The target is a bacterial Rrf2 family transcriptional regulator.

Target sequence: MHLGISRKTELALKAISVLSSTAAGQSVPGRELAEQIGTTTRFLPQVMKPLVNHKYATSSPGPSGGYRLAIDLIDTTLLQVIEAIEGPFDLGKCISTGGPCPDQASCALHIPWTRAKTAVLTELGSVMLDVMYQSSESEG

Starting binder sequence: SPEVQRQLAEFRKKYPKAFRKVMRKVRKDAKGKPFSLKAIEGFRVQRRKDKKGRPAFKVTIVLYDENGQLMAFLNGATVDEDEEQ

Predicted starting complex, target first:
């Protein structure tokens, strides 16, 4: 499967969940965040840097610093987070070559692959994070 | 696809102002290039709320050009409901 969701993406979604559960205006120290999402303090910056670059989170330096959520979950889609980490989902690429489709007329896969990619964008681009996390936290 | 076109026509009929706002966003994302509604292959509209708790639509649109390349993509874009207020 060429859709590929990396460990970084899984951790990024967990980090957003942790930050969203934190009281408004409070930061989560990096060591604490790494611990809660199941990674190391060395790897955490690789997870958080794309989120900060896309303004989904902010960071404060220093021993009293940490990370804070900078988005509203009701306005953020699952696809937005995936693309912040993995890069834009490129529908123009051929499933077999990874580049532009060389011949649409002779490729029996073109139409069904385009439909599959369209379905992925439509579904993931319609999942709001507030709804997604609400189903996983219904017992809280 | 016929189902996408049916849903798009129903949205246009029921919420003409919101439909116009959606098409304006599609045209902006398409950088002003002309397009046919028939080229829309992905369409989802959900009644939700905006950041301020007011009724809104979350709209997802996937639009291709004649060469099958992505021309526009609205990714859960927020559009106001057709309110009289």
């Amino acid at each position: 499967m060429h859709l590929g969701i990396s460990r970084k993406t899984e951790l990024a979604l967990k980090a957003i969940s942790v930050l969203s559960s934190t009281a408004a205006g409070q930061s989560v120290p990096g060591r604490e965040l790494a611990e809660q999402i199941g990674t190391t303090t060395r790897f955490l910056p690789q997870v958080m840097k794309p989120l900060v670059n896309h303004k989904y989170a902010t960071s404060s330096p220093g021993p009293s610093g940490g990370y804070r959520l900078a988005i509203d979950l009701i306005d953020t889609t699952l696809l937005q987070v995936i693309e912040a980490i993995e890069g834009p989902f490129d529908l123009g690429k051929c499933i077999s070559t990874g580049g532009p489709c060389p011949d649409q007329a002779s490729c029996a896969l073109h139409i069904p692959w385009t439909r599959a990619k369209t379905a992925v964008l439509t579904e993931l681009g319609s999942v709001m994070l507030d709804v997604m996390y609400q189903s996983s936290e219904s017992e809280g | 696809s016929p189902e996408v076109q049916r849903q798009l026509a129903e949205f246009r009929k029921k919420y003409p102002k919101a439909f116009r706002k959606v098409m304006r966003k599609v045209r902006k994302d398409a950088k002003g290039k002309p397009f046919s509604l028939k080229a829309i292959e992905g369409f989802r509209v959900q009644r939700r709320k905006d950041k301020k708790g007011r009724p809104a639509f979350k709209v997802t649109i996937v639009l291709y050009d004649e060469n099958g390349q992505l021309m526009a993509f609205l990714n859960g874009a927020t559009v106001d409901e057709d309110e009289e207020q």

Every structure and binding effect described here is computed rather than measured.

## Trial 1: Arg44Glu

The complex formed by the target and the binder bearing Arg44Glu is predicted to be looser than with the starting design. Arg44, on the binder's first strand, rests against target Thr122 and Ser126 and forms a salt bridge with Glu123. With glutamate there, the binder cannot be placed with confidence. Reversing the charge presumably turns the attraction to Glu123 into repulsion, so the starting sequence remains the working design.

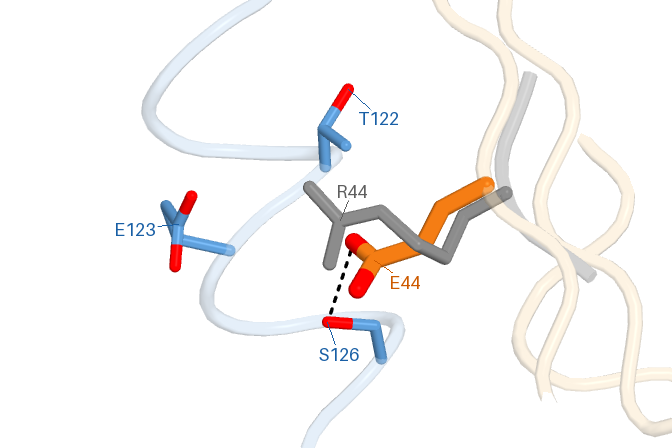
Arg44Glu beside target Thr122, Glu123 and Ser126, with the old side chain in gray, the new one in orange and target residues in blue. Throughout, dashed lines are the polar contacts of just the one model drawn; only those that persist from model to model count as bonds in the text.

## Trial 2: Phe73Asn

When it comes to Phe73Asn, predicted binding gets much worse. Phe73, on the binder's third strand, lies against target Leu79 and Leu121, and the variant has no reliable docking position. An aromatic ring suits a pair of leucines, whereas a small polar amide probably covers them poorly and gives up water without finding a hydrogen-bond partner. Phe73 stays.

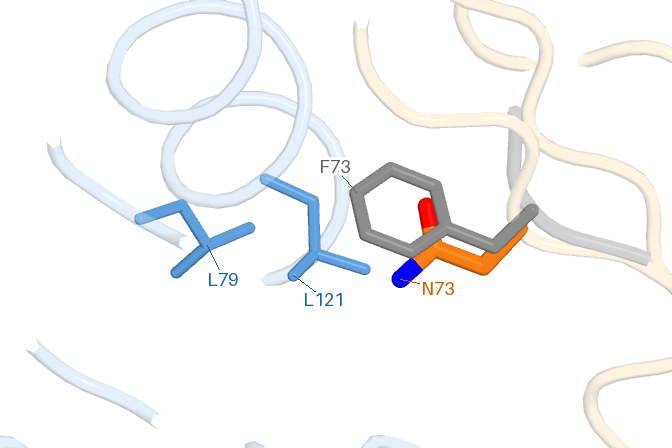
Phe73Asn near target Leu79 and Leu121, with the variant laid onto the earlier design's pose.

## Trial 3: Val62Asp

Val62Asp gives a binder that is predicted to be far looser than the working design. Val62, on the second strand, packs against target Thr118 and Leu121, and with aspartate the modelled binding mode becomes uncertain. The likely problem is the cost of burying a charge against a largely nonpolar patch. Aspartate is also much less comfortable in a β-strand than valine. The substitution is dropped.

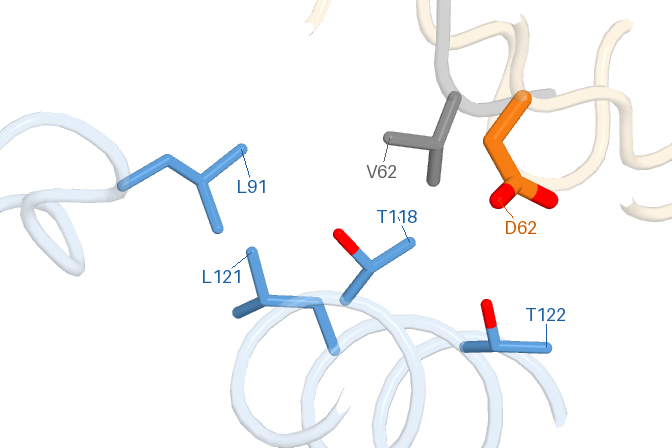
Val62Asp with target Leu91, Thr118, Leu121 and Thr122.

## Trial 4: Glu41Asn

Against the target, the Glu41Asn form is predicted to perform better than the working design. Binder position 41, on the first strand, only grazes target Thr118 with either side chain, so the contacts do not explain the gain. Removing a negative charge could help near a target surface with several acidic residues, but that is a guess. Asn41 goes into the working design.

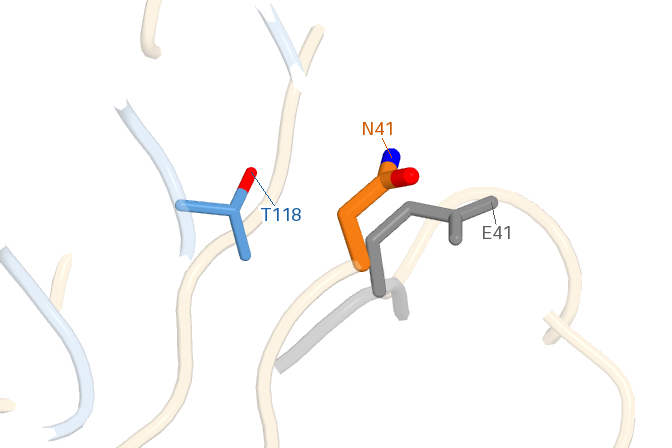
Glu41Asn next to target Thr118.

## Trial 5: Ala72Pro + Asn75Ser

For Ala72Pro + Asn75Ser, the computed result is a loss of binding relative to the working design. Both sit on the binder's third strand, where position 72 makes no lasting target contact before or after. Asn75 packs against and hydrogen-bonds to target Thr77, while Ser75 lies against Gly125 instead.

Other contacts shift too. Binder Lys58 loses its salt bridge to target Asp75 and trades a hydrogen bond to the Ile74 backbone for one to the Gly125 backbone. Binder Gly76 loses its backbone bond to Gly125, and binder Arg48 picks up target Met128 and Asp130. Proline may distort the strand, but the two substitutions cannot be separated here, and neither is kept.

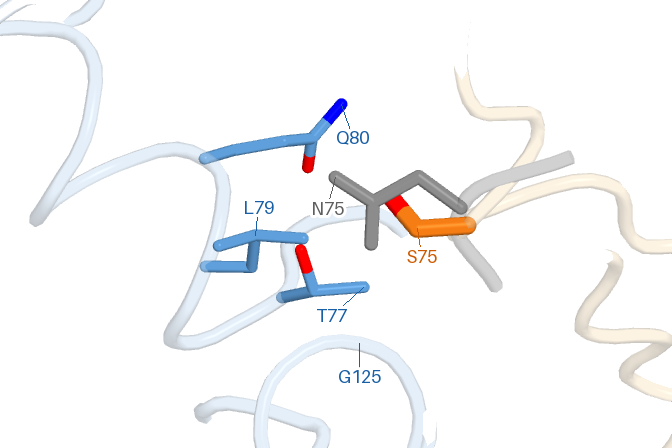
Asn75Ser with target Thr77, Leu79, Gln80 and Gly125.

## Trial 6: Lys49Met + Lys51Thr

With Lys49Met + Lys51Thr, the complex is predicted to be looser than with the working design. Binder position 49, on the first strand, only brushes target Ile74 in either form. In the following loop, Lys51 lies against target Asp72, and Thr51 touches both Asp72 and Ile74. Binder Arg48 gains a salt bridge to target Asp130, while binder Lys58 comes away from Met128. Losing two positive charges near target Asp72 and Asp75 may outweigh the new contacts, so both lysines stay.

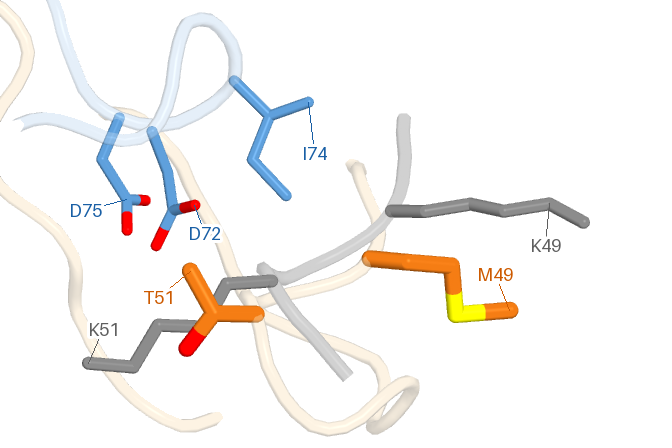
Lys51Thr and Lys49Met near target Asp72, Ile74 and Asp75.

## Trial 7: Phe43Gln + Glu66Met

Now, with Phe43Gln + Glu66Met, predicted binding gets much worse. Binder Phe43, on the first strand, has only a glancing contact with target Thr122, as does the loop residue Glu66 with target Gln104. The variant has no dependable placement, which such marginal contacts do not explain. Phe43 might support the binder's own fold, though neither substitution is tested alone. The pair is discarded.

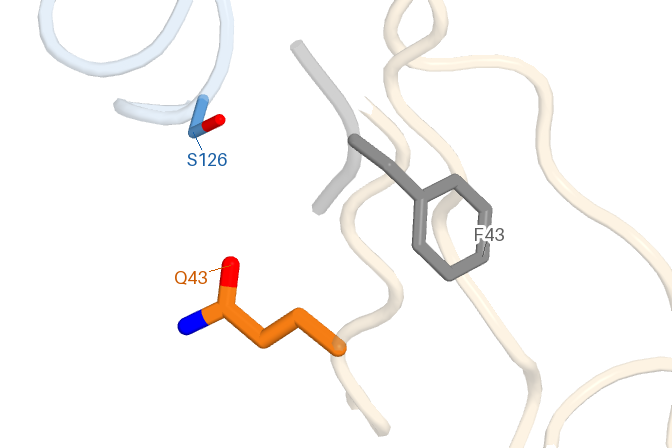
Phe43Gln near target Ser126, with the variant superimposed on the earlier design's pose.

## Trial 8: Thr60Val + Leu70Val

The Thr60Val + Leu70Val binder is predicted to be about on par with the working design. Thr60, on the second strand, packs against target Gly125 and hydrogen-bonds to its backbone and to Ser126. Valine has a similar shape without the hydroxyl, so it gives up those bonds but packs against Thr122, Gly125 and Ser126. Position 70, on the third strand, just skims target Leu121 either way.

Binder Arg44 gains a hydrogen bond to target Ser126, and binder Asn75 loses its packing on Thr77. The trades appear to cancel, suggesting that shape matters at position 60 more than the hydroxyl does. The working design is unchanged.

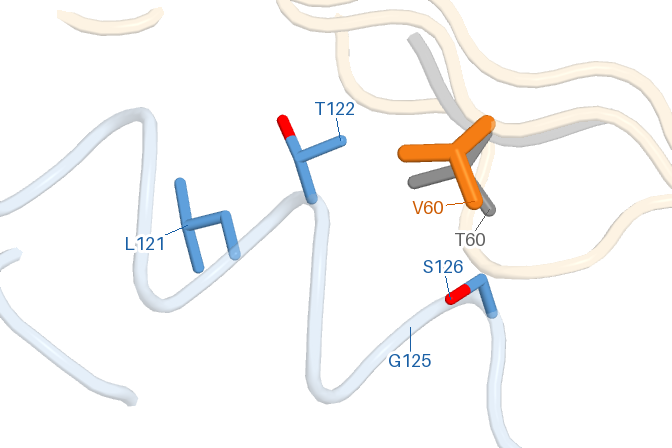
Thr60Val with target Leu121, Thr122, Gly125 and Ser126.

## Trial 9: Arg12Glu + Met71Arg

Against this target, Arg12Glu + Met71Arg is expected to outperform the working design. Neither binder position 12, in the first helix, nor position 71, on the third strand, holds a steady target contact before or after. The interface therefore offers no explanation, and any benefit may come through the binder's own structure or charge distribution. Both substitutions are carried forward, with their separate contributions unknown.

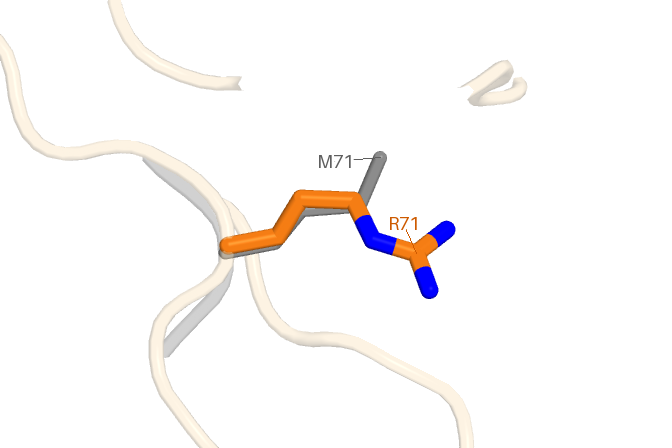
Met71Arg, with no target residue close enough to be drawn.

## Trial 10: Arg44Val

For the Arg44Val variant, the prediction is a large loss of binding relative to the working design. Binder Arg44 packs against target Thr122 and forms its salt bridge with Glu123, while the valine variant yields no trustworthy pose. Valine suits a strand and brings no repelling charge, yet it fares badly, as glutamate does. Together the two trials suggest that arginine's reach and positive charge are useful in themselves. Arg44 is retained.

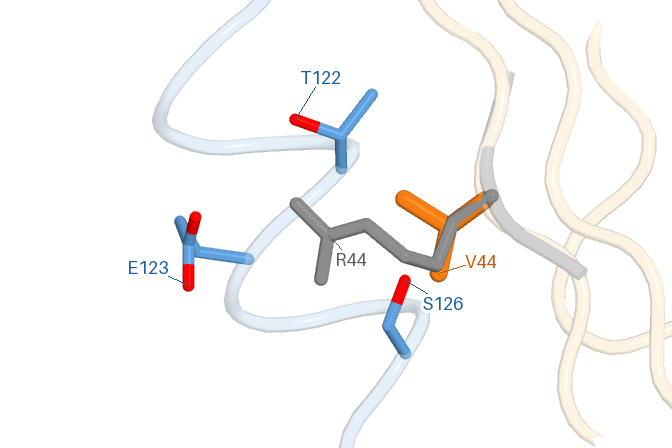
Arg44Val beside target Thr122, Glu123 and Ser126.

## Trial 11: Lys49Leu + Glu66Gln

The complex with the binder bearing Lys49Leu + Glu66Gln is predicted to be looser than with the working design. Leu49 grazes target Ile74 just as lysine does. Binder position 66 now hydrogen-bonds to target Gln104 through its backbone, and glutamine preserves that bond. Binder Lys51 even gains packing against Ile74, so the contacts give no reason for the loss. As in trial 6, a nonpolar residue replaces Lys49, which hints that its charge helps, but each time another substitution comes along. Neither change is adopted.

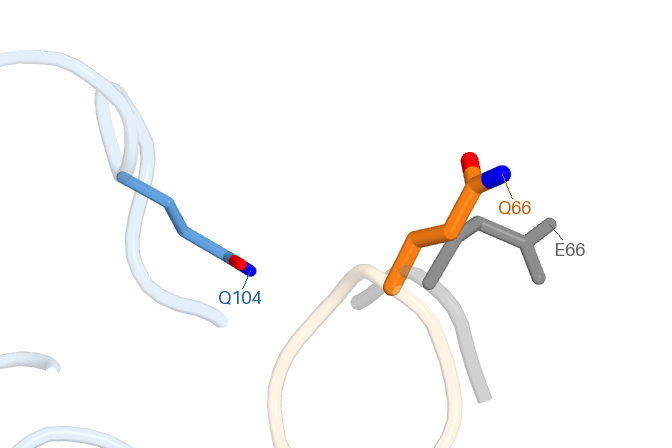
Glu66Gln next to target Gln104.

## Trial 12: Gly42Tyr + Tyr64Thr

When it comes to Gly42Tyr + Tyr64Thr, modelled binding gets much worse. Binder Gly42, on the first strand, lightly touches target Thr118 and Thr122. Tyr64, on the second, packs against target Thr114 and hydrogen-bonds to Thr118. The variant cannot be docked convincingly. A bulky ring in place of glycine could crowd the target helix, and threonine lacks tyrosine's reach, but this trial cannot show which matters. The working design stands.

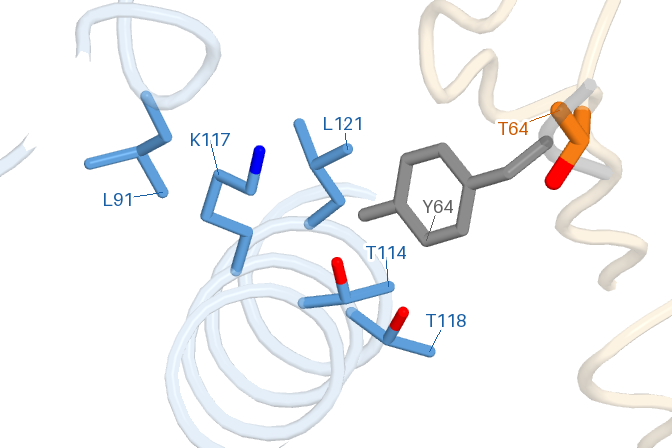
Tyr64Thr with target Leu91, Thr114, Lys117, Thr118 and Leu121.

## Trial 13: Lys58Glu

Lys58Glu leaves the binder far looser than the working design in the prediction. Lys58, on the second strand, forms a salt bridge with target Asp75, hydrogen-bonds to the Ile74 backbone and packs against Ile74 and Met128. With glutamate, the position of the binder is left in doubt. A carboxylate cannot donate a hydrogen bond to a backbone carbonyl and would repel Asp75, which plausibly accounts for the size of the loss. Lys58 stays.

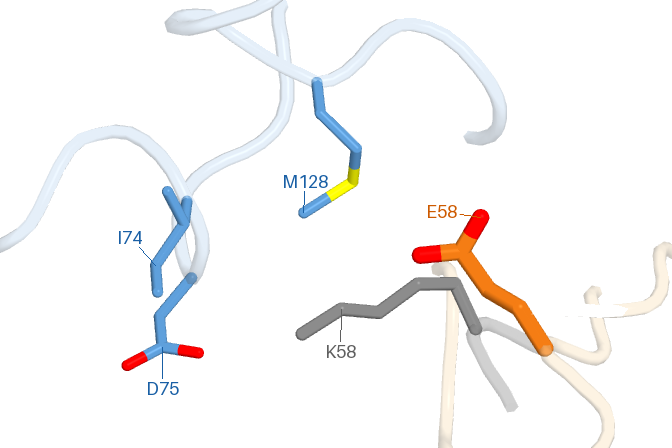
Lys58Glu with target Ile74, Asp75 and Met128.

## Trial 14: Tyr64Pro + Asn75Ser

Against the target, the Tyr64Pro + Asn75Ser form is predicted to do better than the working design. Binder Tyr64 gives up its packing on target Thr114 and its hydrogen bond to Thr118, and binder Asn75 gives up its hold on Thr77. Neither replacement touches the target consistently, although binder Leu74 gains packing against target Asp75.

These contacts hardly explain a gain. Perhaps the sheet settles into a slightly different fit, but neither substitution can take the credit alone. The result does show that the tyrosine's contacts are dispensable in this setting, which shifts suspicion in trial 12 toward Gly42Tyr. Likewise, Ala72Pro becomes the likelier culprit in trial 5. Pro64 and Ser75 both join the working design.

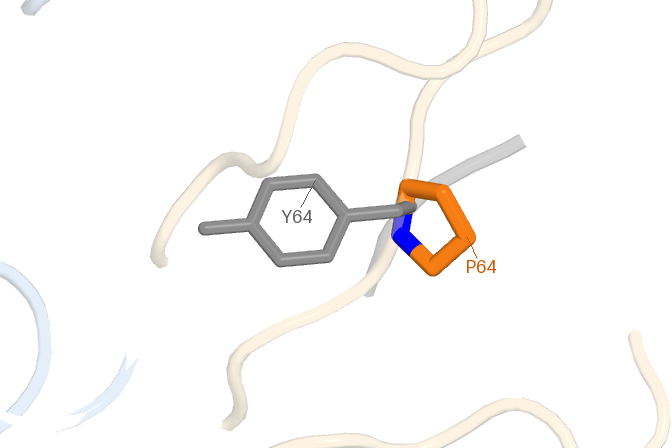
Tyr64Pro, with the earlier binder laid onto the variant's pose and no target residue close enough to be drawn.

## Trial 15: Gln69Asn

For Gln69Asn, computed binding comes out roughly level with the working design. Gln69, on the binder's third strand, brushes target Pro88, Phe89 and Asp90, while the shorter asparagine brushes Asp90 and Lys93. Binder Val62 adds some packing against target Thr122. Exchanging similar amides at the fringe of the interface seems to matter little, and Gln69 remains.

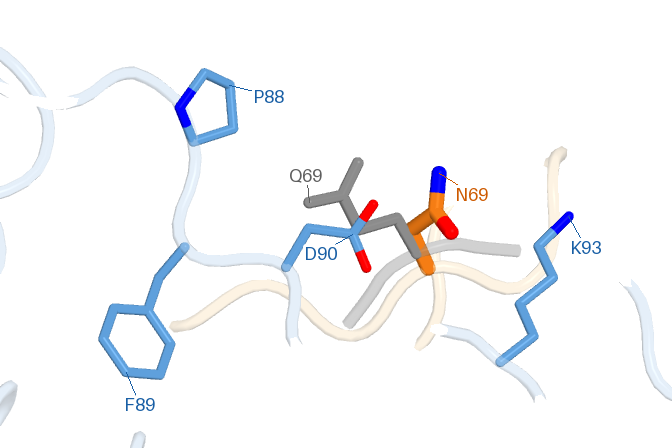
Gln69Asn near target Pro88, Phe89, Asp90 and Lys93.

## Trial 16: Pro2Ala + Asp29Ala

With Pro2Ala + Asp29Ala, the complex is predicted to be about as tight as with the working design. These positions lie in the binder's first and second helices, and neither has a persistent target contact before or after. Binder Ala72 gains packing against target Leu121 without a clear benefit. Alanine suits helices and is apparently tolerated here, but the pair is not carried forward.

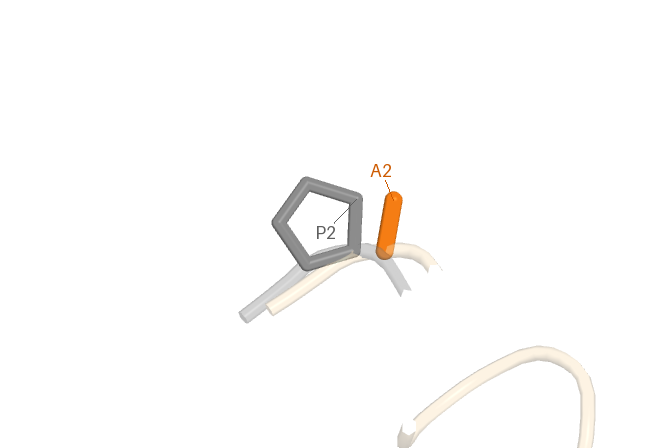
Pro2Ala, with no target residue near enough to show.

## Trial 17: Asp29Ala + Lys49Arg

Now, with Asp29Ala + Lys49Arg, predicted binding stays about where it was. Binder position 29 again makes no steady target contact, and Arg49 skims target Ile74 as lysine does. Keeping the charge at position 49 costs nothing evident, whereas both variants with a nonpolar residue there fare worse. That fits a preference for positive charge without proving it. The working design is unchanged.

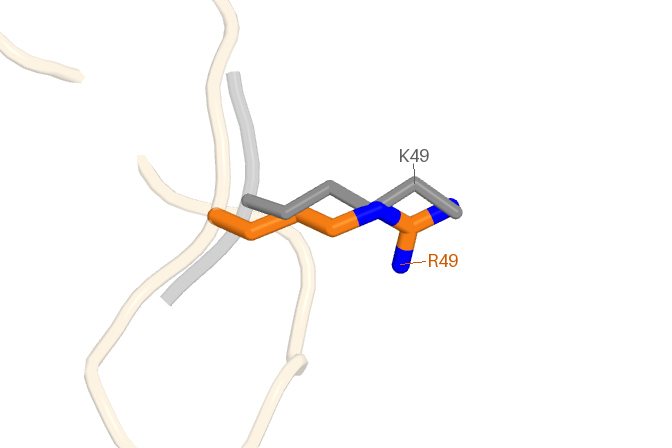
Lys49Arg, with no target residue close enough to be drawn.

## The resulting design

The best design overall comes from trial 14 and carries Arg12Glu + Glu41Asn + Tyr64Pro + Met71Arg + Asn75Ser. It is predicted to bind far better than the starting design, with a confidently modelled interface.

Final binder sequence: SPEVQRQLAEFEKKYPKAFRKVMRKVRKDAKGKPFSLKAINGFRVQRRKDKKGRPAFKVTIVLPDENGQLRAFLSGATVDEDEEQ

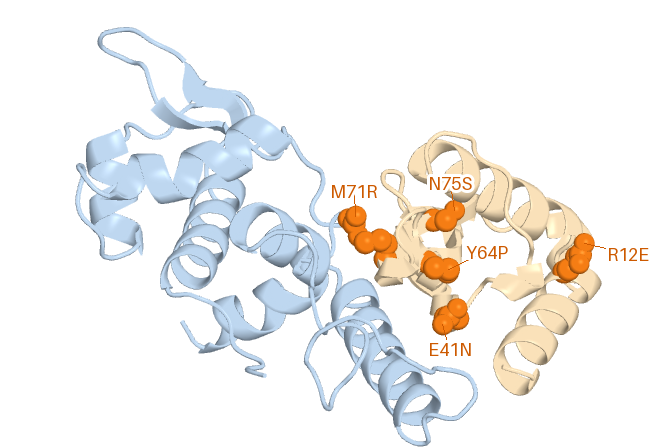
The whole final complex, with the target in pale blue, the binder in pale orange and side chains that differ from the start as orange spheres.

## What the target wants

The predictions favor a binder that lays a β-sheet across the target helix running through Lys117 to Ser126 and reaches the loop around Asp72 to Thr77. Long, positively charged side chains suit the acidic residues: binder Arg44 pairs with target Glu123, Lys58 with Asp75 and the Ile74 backbone, and Lys51 with Asp72. The evidence is strongest for positions 44 and 58, and only suggestive for keeping the charges at 49 and 51.

The nonpolar patch around target Leu121 favors hydrophobic partners. Binder Val62 covers Thr118 and Leu121, and Phe73 matters when tested, although it is not among the final model's steady contacts. In that model, binder Leu70 packs against target Lys117, and Leu74 against Asp75, Thr77 and Met128. Binder Gln46 hydrogen-bonds to the target's Ser126 backbone, and Thr60 to Gly125 and Ser126. Position 60 appears to accept either threonine or the similarly shaped valine.

The predictions argue against acidic residues at binder positions 44, 58 and 62, a short nonpolar side chain at 44, and a small polar one at 73. More tentatively, they disfavor bulk at 42, proline at 72 and the loss of Phe43. All the predicted gains come from substitutions that end up with little or no direct target contact, so the favored approach is to preserve the charged and hydrophobic anchors and vary the positions around them.